# Reading the interface between a minibinder and an Acer TF-B3 protein

The starting design is a 68-residue minibinder that rests on its target mainly through helices 1 and 3. The target is a TF-B3 domain-containing protein from Acer, possibly just one domain of it.

Target sequence: MSSWRDRMKKDELYAAMTLASFRLCVPRGRGTEDDDDLPPETRNFIESTLNGTCIASVMEKVLCKSDIDRNQNRLSFGVNKVKNEFLKTPEEVEKVETGLEVTVVQPCLEITPNVELRKRSKNDGRYSEFVLTGNWSEIVQNENNGLQKNKLVRLWSFRMGTDLCFALVKP

Starting binder sequence: SEKEIFLKASKILLRMADRVEDKKIKKEAKKELKEKRKELKKGIKKDLEYQGEELRSILIKIILYMPN

Backbone model:
Amino acid sequence: MSSWRDRMKKDELYAAMTLASFRLCVPRGRGTEDDDDLPPETRNFIESTLNGTCIASVMEKVLCKSDIDRNQNRLSFGVNKVKNEFLKTPEEVEKVETGLEVTVVQPCLEITPNVELRKRSKNDGRYSEFVLTGNWSEIVQNENNGLQKNKLVRLWSFRMGTDLCFALVKP
Amino acid sequence: SEKEIFLKASKILLRMADRVEDKKIKKEAKKELKEKRKELKKGIKKDLEYQGEELRSILIKIILYMPN
């Protein structure tokens, strides 16, 4: 696996490392449409129980058959569909090529560790998508979540310390 | 100075953005960088961490869409 460092000229690497030294999240004003859509009980769970920070909306999707198919074991969404960038370090960008482990808060507020975030290319590199796999199958199979074909879901990102996490909600 | 650091970094990011193959993402990144550079040249003051986070967000987008 090639490191992002291996693809950089020296001045580019210096610039990247300098920028990587700034904090992961800068507070943004509340009152955006996306902030209003996060269920209060989910926000409270993230903020109070998990000490989560940097909550931001990622995307919304109407689940297709493949998203709930046990054999495919993945939730997919286009990189171009991301509302707020959730990868914050060059290391994370590198890790999503082979799998970045993340924690997901399920709609029922149960926590699922060992979900795997990957980026993959489609259409000869013209299209890139993220997939959540690994323990994604646990989330789909948990009947308390009510996940099925044609249901709208929304994905939110947050941080526990420096660790990237997601919350999946049903609007 | 912080201004000089950010002007230098954003100029380097413009060069890096040229390696992005996705035309929409390339155009968006370059537009954001050019707007940021105008703000920096005018001397518009923002919190140092805020300016750094904005430029890092653009860097991450560029790296994410660069070919391997």

Binder helix 1 lies along the target helix bearing D11, E12 and A15. Helix 3 runs from the target's F22 to V26 loop, past L19, to the surface around P90 and V93. All structures and binding effects here are computed, not measured.

Each variant makes one swap in the template, the leading design at that point, and replaces it only if predicted to bind better.

## The loops and helices 1 and 3

Binder D22, in a loop, only grazes target R126. Would you call D to Q at position 22 a gain or a loss for predicted binding? Seemingly a large loss. The variant cannot be placed reliably on the target. Losing a negative charge near an arginine may matter, but so faint a contact hardly explains the result.

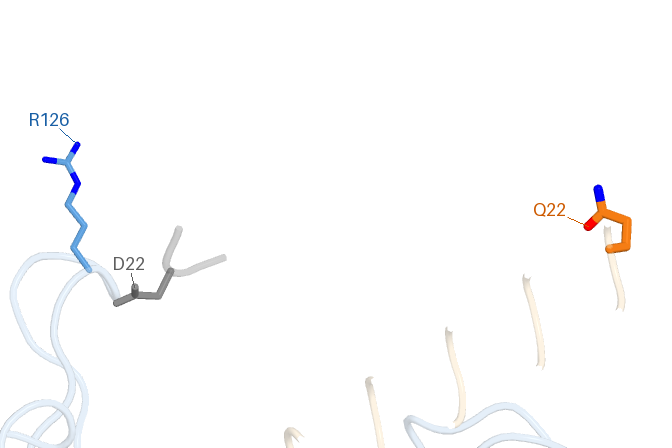
D to Q at position 22, overlaid on the template's pose near target R126, with the old side chain gray, the new one orange and target residues blue. In every panel, a dashed line is a polar contact in that particular model; some don't hold up in repeat predictions, and the text doesn't count them.

Binder R56, in helix 3, hydrogen-bonds to the backbone of target L19, F22, R23, L24 and K88, and leans on L19 and L24. Is predicted binding worse or better with R to Y at position 56? Far worse. No trustworthy arrangement of the complex emerges. Arginine can donate hydrogen bonds to several backbone carbonyls at once, which tyrosine probably cannot imitate.

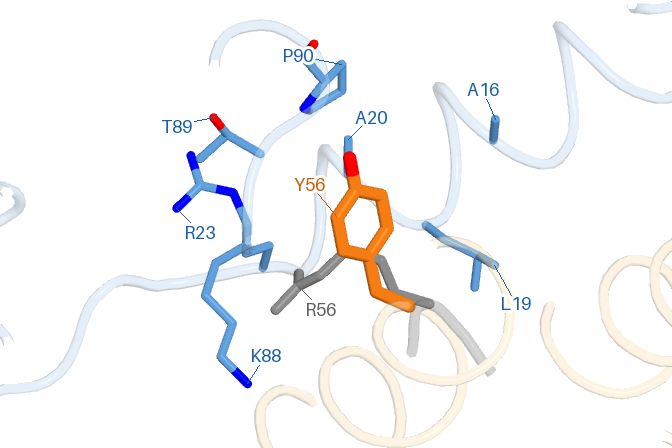
R to Y at position 56, with target L19, R23 and K88.

Binder L13, in helix 1, brushes target L19. Does L to R at position 13 make a weaker binder in the model? Yes, much weaker. The binder's position becomes uncertain. A charge may be unwelcome beside this nonpolar residue, or may upset the binder's own fold.

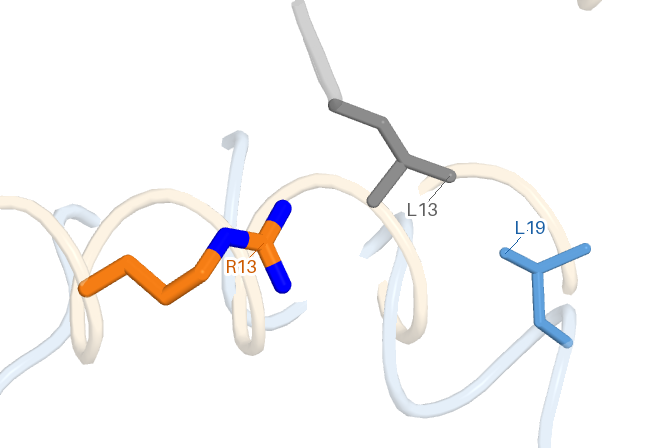
L to R at position 13, overlaid on the template's pose beside target L19.

N68, the binder's last residue, lightly meets target R7. After N to W at position 68, is the binder expected to attach better? No, about as before. The tryptophan lies against target R7, E94 and E97 and hydrogen-bonds to E97. Other contacts disappear, including the salt bridge from binder E53 to target R28, so gains and losses may cancel.

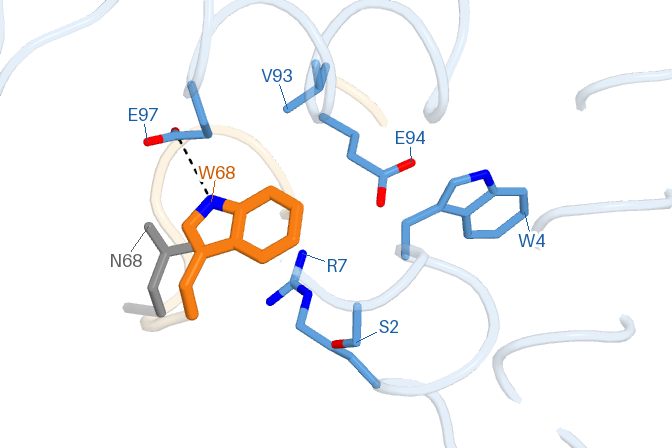
N to W at position 68, with target R7, E94 and E97.

Binder A9, in helix 1, just reaches target A15 and L19. In your view, is A to K at position 9 a predicted gain or loss? Seemingly a heavy loss. The model finds no dependable way to seat this variant. A long, charged side chain probably fits poorly where the two helices approach through small or nonpolar groups.

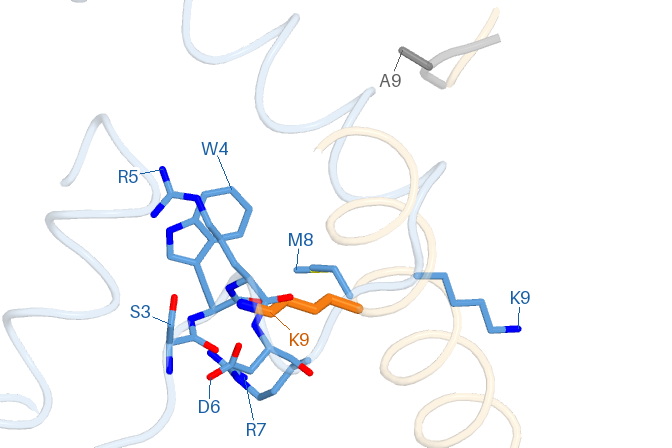
A to K at position 9, overlaid on the template's pose, with target residues S3 to K9.

## The nonpolar face of the binder

Binder L64, late in helix 3, rests against target L87, V93 and K119, and its backbone hydrogen-bonds to K119. Is computed binding worse or better with L to G at position 64? Worse. Glycine keeps only faint contact with V93 and K119, and binder R15 loses its salt bridge to target E12. Removing the side chain likely uncovers a nonpolar patch and loosens the helix.

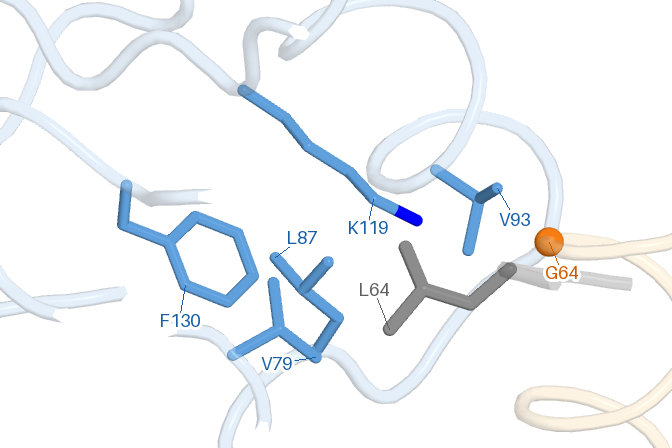
L to G at position 64, with target L87, V93 and K119.

Next door, binder I63 sits against target W4, P90 and V93. Does I to M at position 63 weaken predicted binding? No, it strengthens it, and this variant becomes the template. Methionine keeps W4 and P90 and trades V93 for target M8, while binder Y65, M66 and P67 give up some contacts. A flexible, unbranched nonpolar chain may settle more easily into this space.

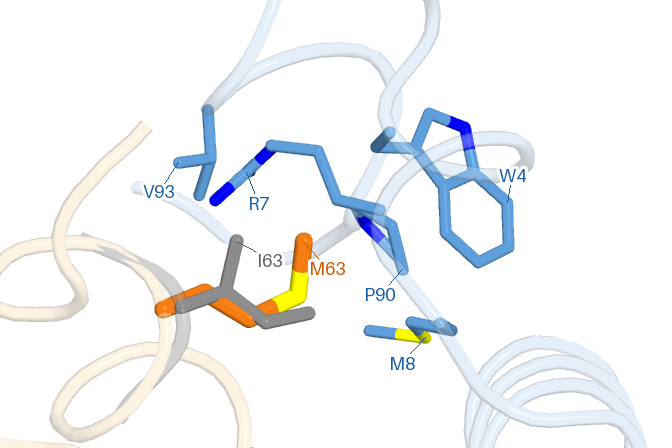
I to M at position 63, with target W4, M8, P90 and V93.

Binder L55, also in helix 3, touches target L19. Could you say whether, after L to M at position 55, the modelled binder attaches better? Yes, it does, and M55 joins M63 in the template. Methionine meets the same L19, so the contacts do not explain the gain. It may simply mold to that leucine more closely.

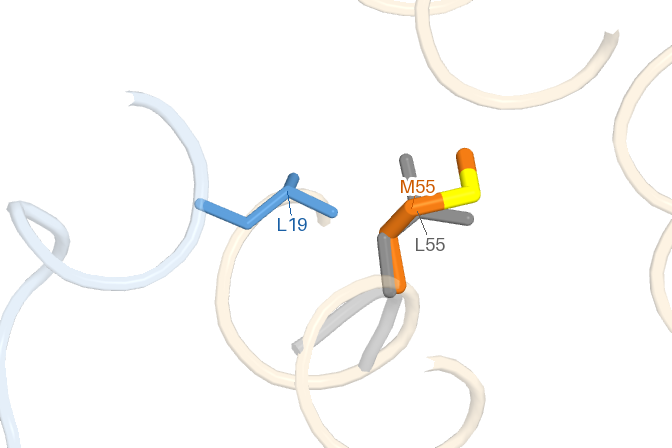
L to M at position 55, beside target L19.

In helix 1, binder M16 lies against target M8 and E12. Would you judge M to R at position 16 a gain or a loss for predicted binding? Seemingly a large loss. Arginine forms a salt bridge with E12 but lets go of M8, and binder R15 loses its own bridge to E12. The new charge appears to compete for a partner already taken, at the cost of a nonpolar contact.

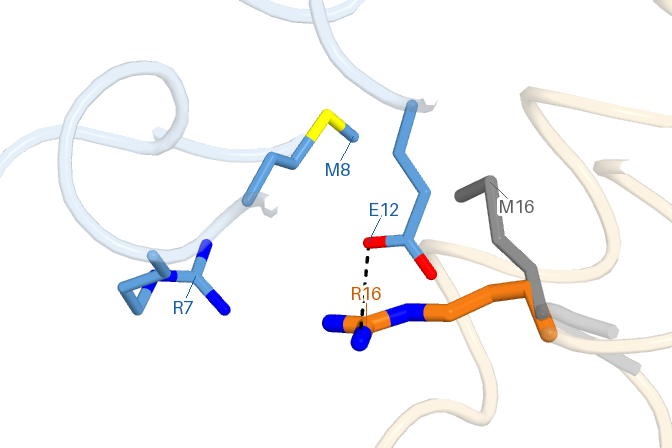
M to R at position 16, with target R7, M8 and E12.

## Helix 3 and the binder's tail

Binder E49 touches target R23 and hydrogen-bonds to its backbone. Is predicted binding worse or better with E to V at position 49? Much worse. Valine contacts R23 and V26, and binder Y50 gains a hydrogen bond to the backbone of target P27, but the bond to R23 is gone. That polar link seems to be worth more than the added contacts.

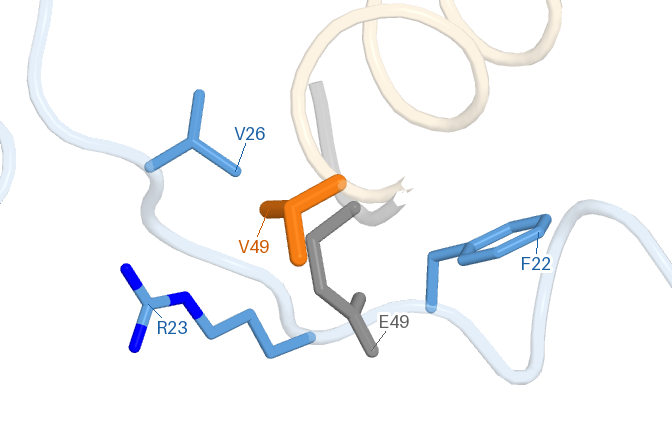
E to V at position 49, with target F22, R23 and V26.

In the current template, binder R56 hydrogen-bonds to the backbone of target L19, F22, R23 and K88. Does R to S at position 56 give a weaker binder in the prediction? Yes, far weaker. Serine keeps only the bond to L19, and binder E49 also loses its bond to R23. Serine is polar but probably too short to span these sites.

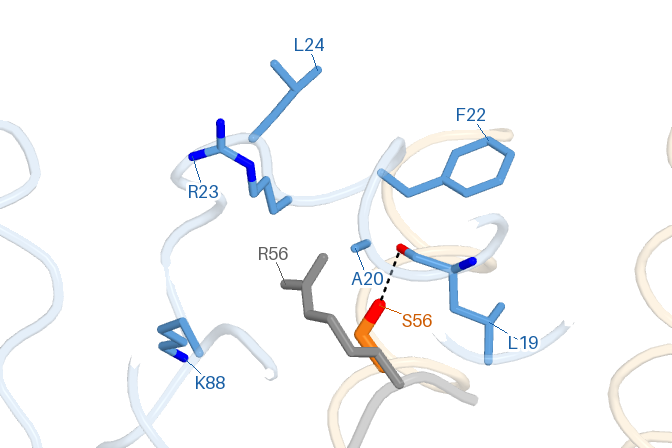
R to S at position 56, with target L19, F22, R23 and K88.

At the tail, binder N68 now hydrogen-bonds to target R7. After N to V at position 68, is the binder predicted to attach better? No, much as before. Valine merely brushes R7. With tryptophan also making little difference, this end of the chain seems to contribute little.

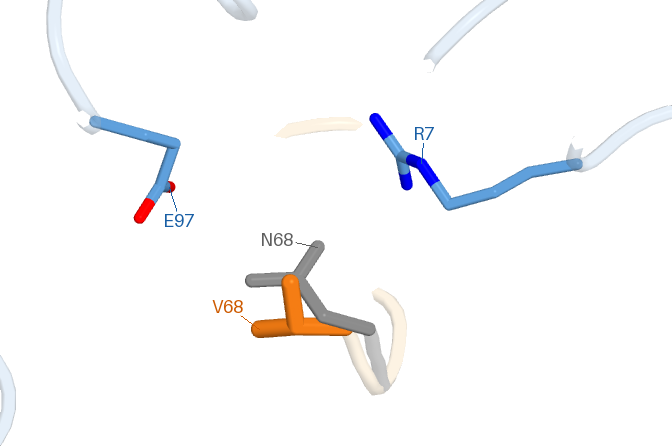
N to V at position 68, with target R7 and E97.

Binder E49 still meets target R23 and bonds to its backbone. Is E to T at position 49 a predicted gain or loss, would you say? Seemingly a steep loss. Threonine scarcely reaches R23 and makes no hydrogen bond to it. Like valine, it is short, uncharged and branched near the backbone, which suggests that glutamate's reach and carboxylate matter here.

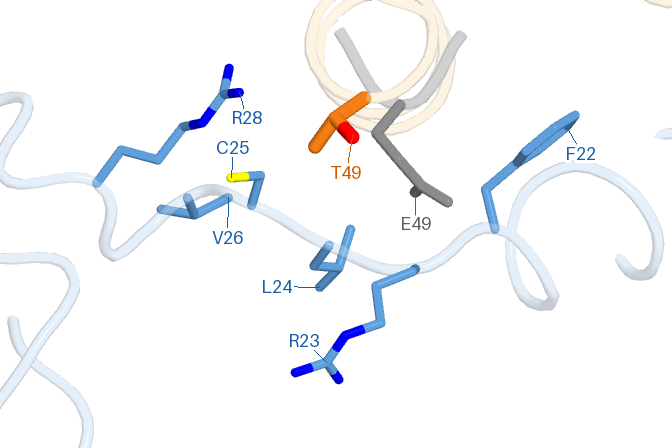
E to T at position 49, with target F22, R23 and V26.

Binder M63 nestles against target W4, M8 and P90. Is computed binding worse or better with M to K at position 63? Far worse. Lysine leaves W4 and P90 and only skims M8 and V93, while binder R15 loses its salt bridge to target E12. Lysine is flexible and unbranched too, so its charge is the likely problem among these nonpolar residues.

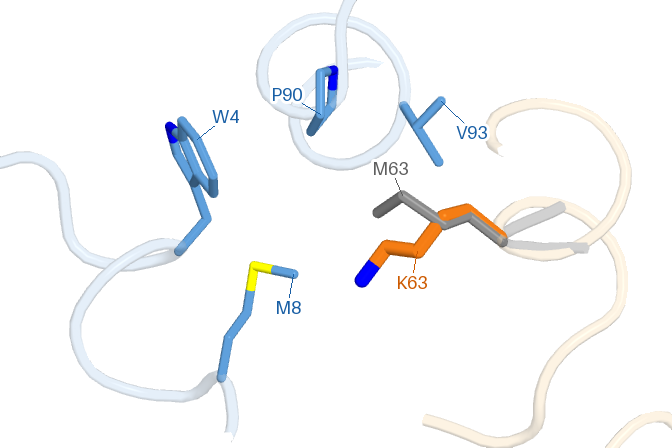
M to K at position 63, with target W4, M8, P90 and V93.

Binder R56 links the backbone around target L19 to R23 with that of K88. Does R to T at position 56 weaken binding in the model? Yes, greatly. Threonine touches R23 but makes none of arginine's hydrogen bonds. Binder E49 loses its bond to R23 and binder L59 leaves target L19, suggesting that the arginine also holds its neighbors in place.

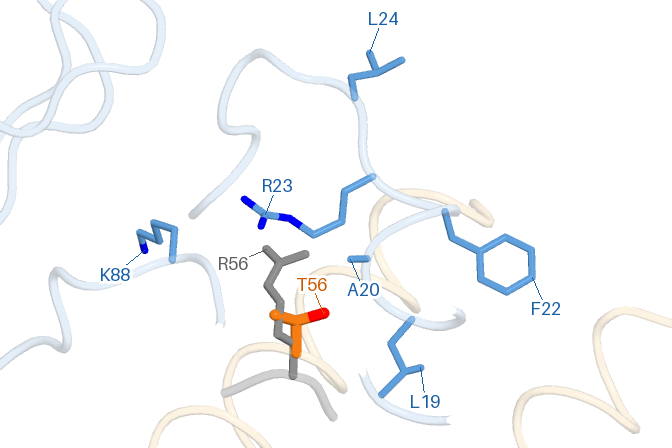
R to T at position 56, with target L19, F22, R23 and K88.

Besides making those backbone bonds, binder R56 leans on target L19 and L24. After R to G at position 56, is the binder expected to attach better? No, far less well. Glycine's backbone hydrogen-bonds to target R23, and binder E53 gains a salt bridge with R23, but E49 again loses its bond. Since large and small replacements alike fare badly, arginine's combination of length and hydrogen-bond donors seems to be what counts.

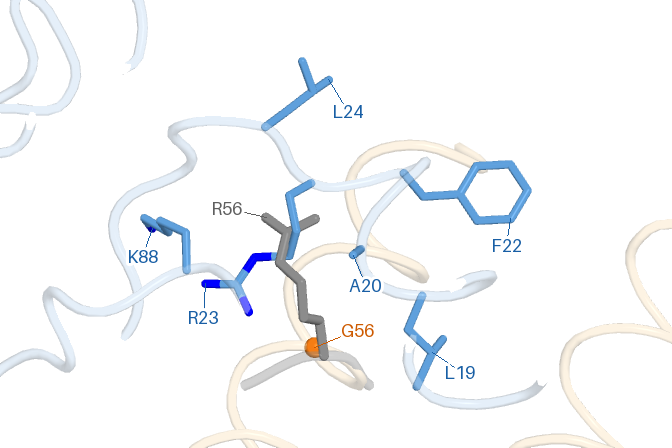
R to G at position 56, with target L19, F22, R23 and K88.

Binder I60, in helix 3, touches target E85, L87, K88, T89, P90 and V93. Would you call I to L at position 60 a gain or a loss for predicted binding? Seemingly a gain, and the template takes up L60. Leucine keeps K88, T89, P90 and V93 but no longer meets E85 or L87. Fewer contacts do not explain an improvement, though leucine may fit with less strain and generally suits a helix better.

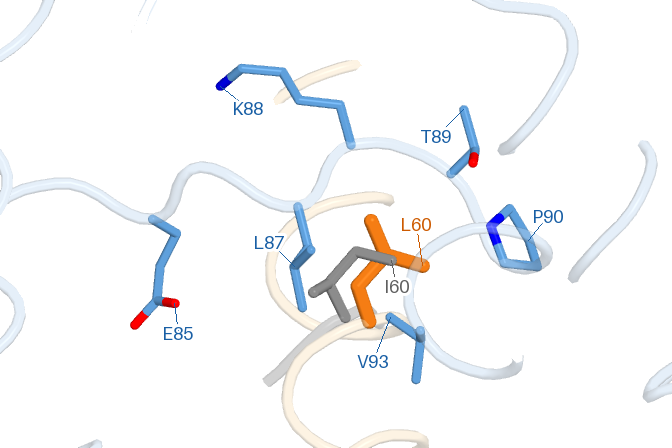
I to L at position 60, with target E85, L87, K88, T89, P90 and V93.

## What the target wants from a binder

The best design overall carries I to M at position 63, L to M at position 55 and I to L at position 60. It is predicted to bind far better than the starting design, and its interface is modelled with confidence.

Final binder sequence: SEKEIFLKASKILLRMADRVEDKKIKKEAKKELKEKRKELKKGIKKDLEYQGEEMRSILLKIMLYMPN

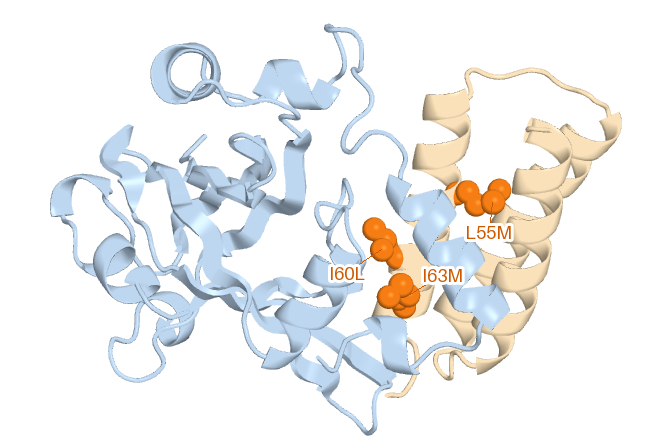
The whole final complex, with the target pale blue, the binder pale orange and the side chains that differ from the start as orange spheres.

The predictions favor long polar side chains that reach the target's backbone. Binder R56 ties the target's L19 to L24 stretch to K88, and binder E49 bonds to target R23. Every replacement tried at either position is predicted to cost a great deal.

Along the rest of helix 3, they favor nonpolar side chains: methionine at 55 against target L19, leucine at 60 against P90 and V93, methionine at 63 against W4, M8 and P90, and leucine at 64 against V93 and K119. The predicted gains all come from exchanging one nonpolar shape for another.

In helix 1, they favor keeping A9, L13 and M16 beside the salt bridges that binder R15 and R19 make with target D11 and E12. They also favor D22 over glutamine, for unclear reasons, while position 68 tolerates both swaps tried.

They argue against glycine at binder position 64 and against positive charges at 9, 13, 16 and 63, even where a new salt bridge can form.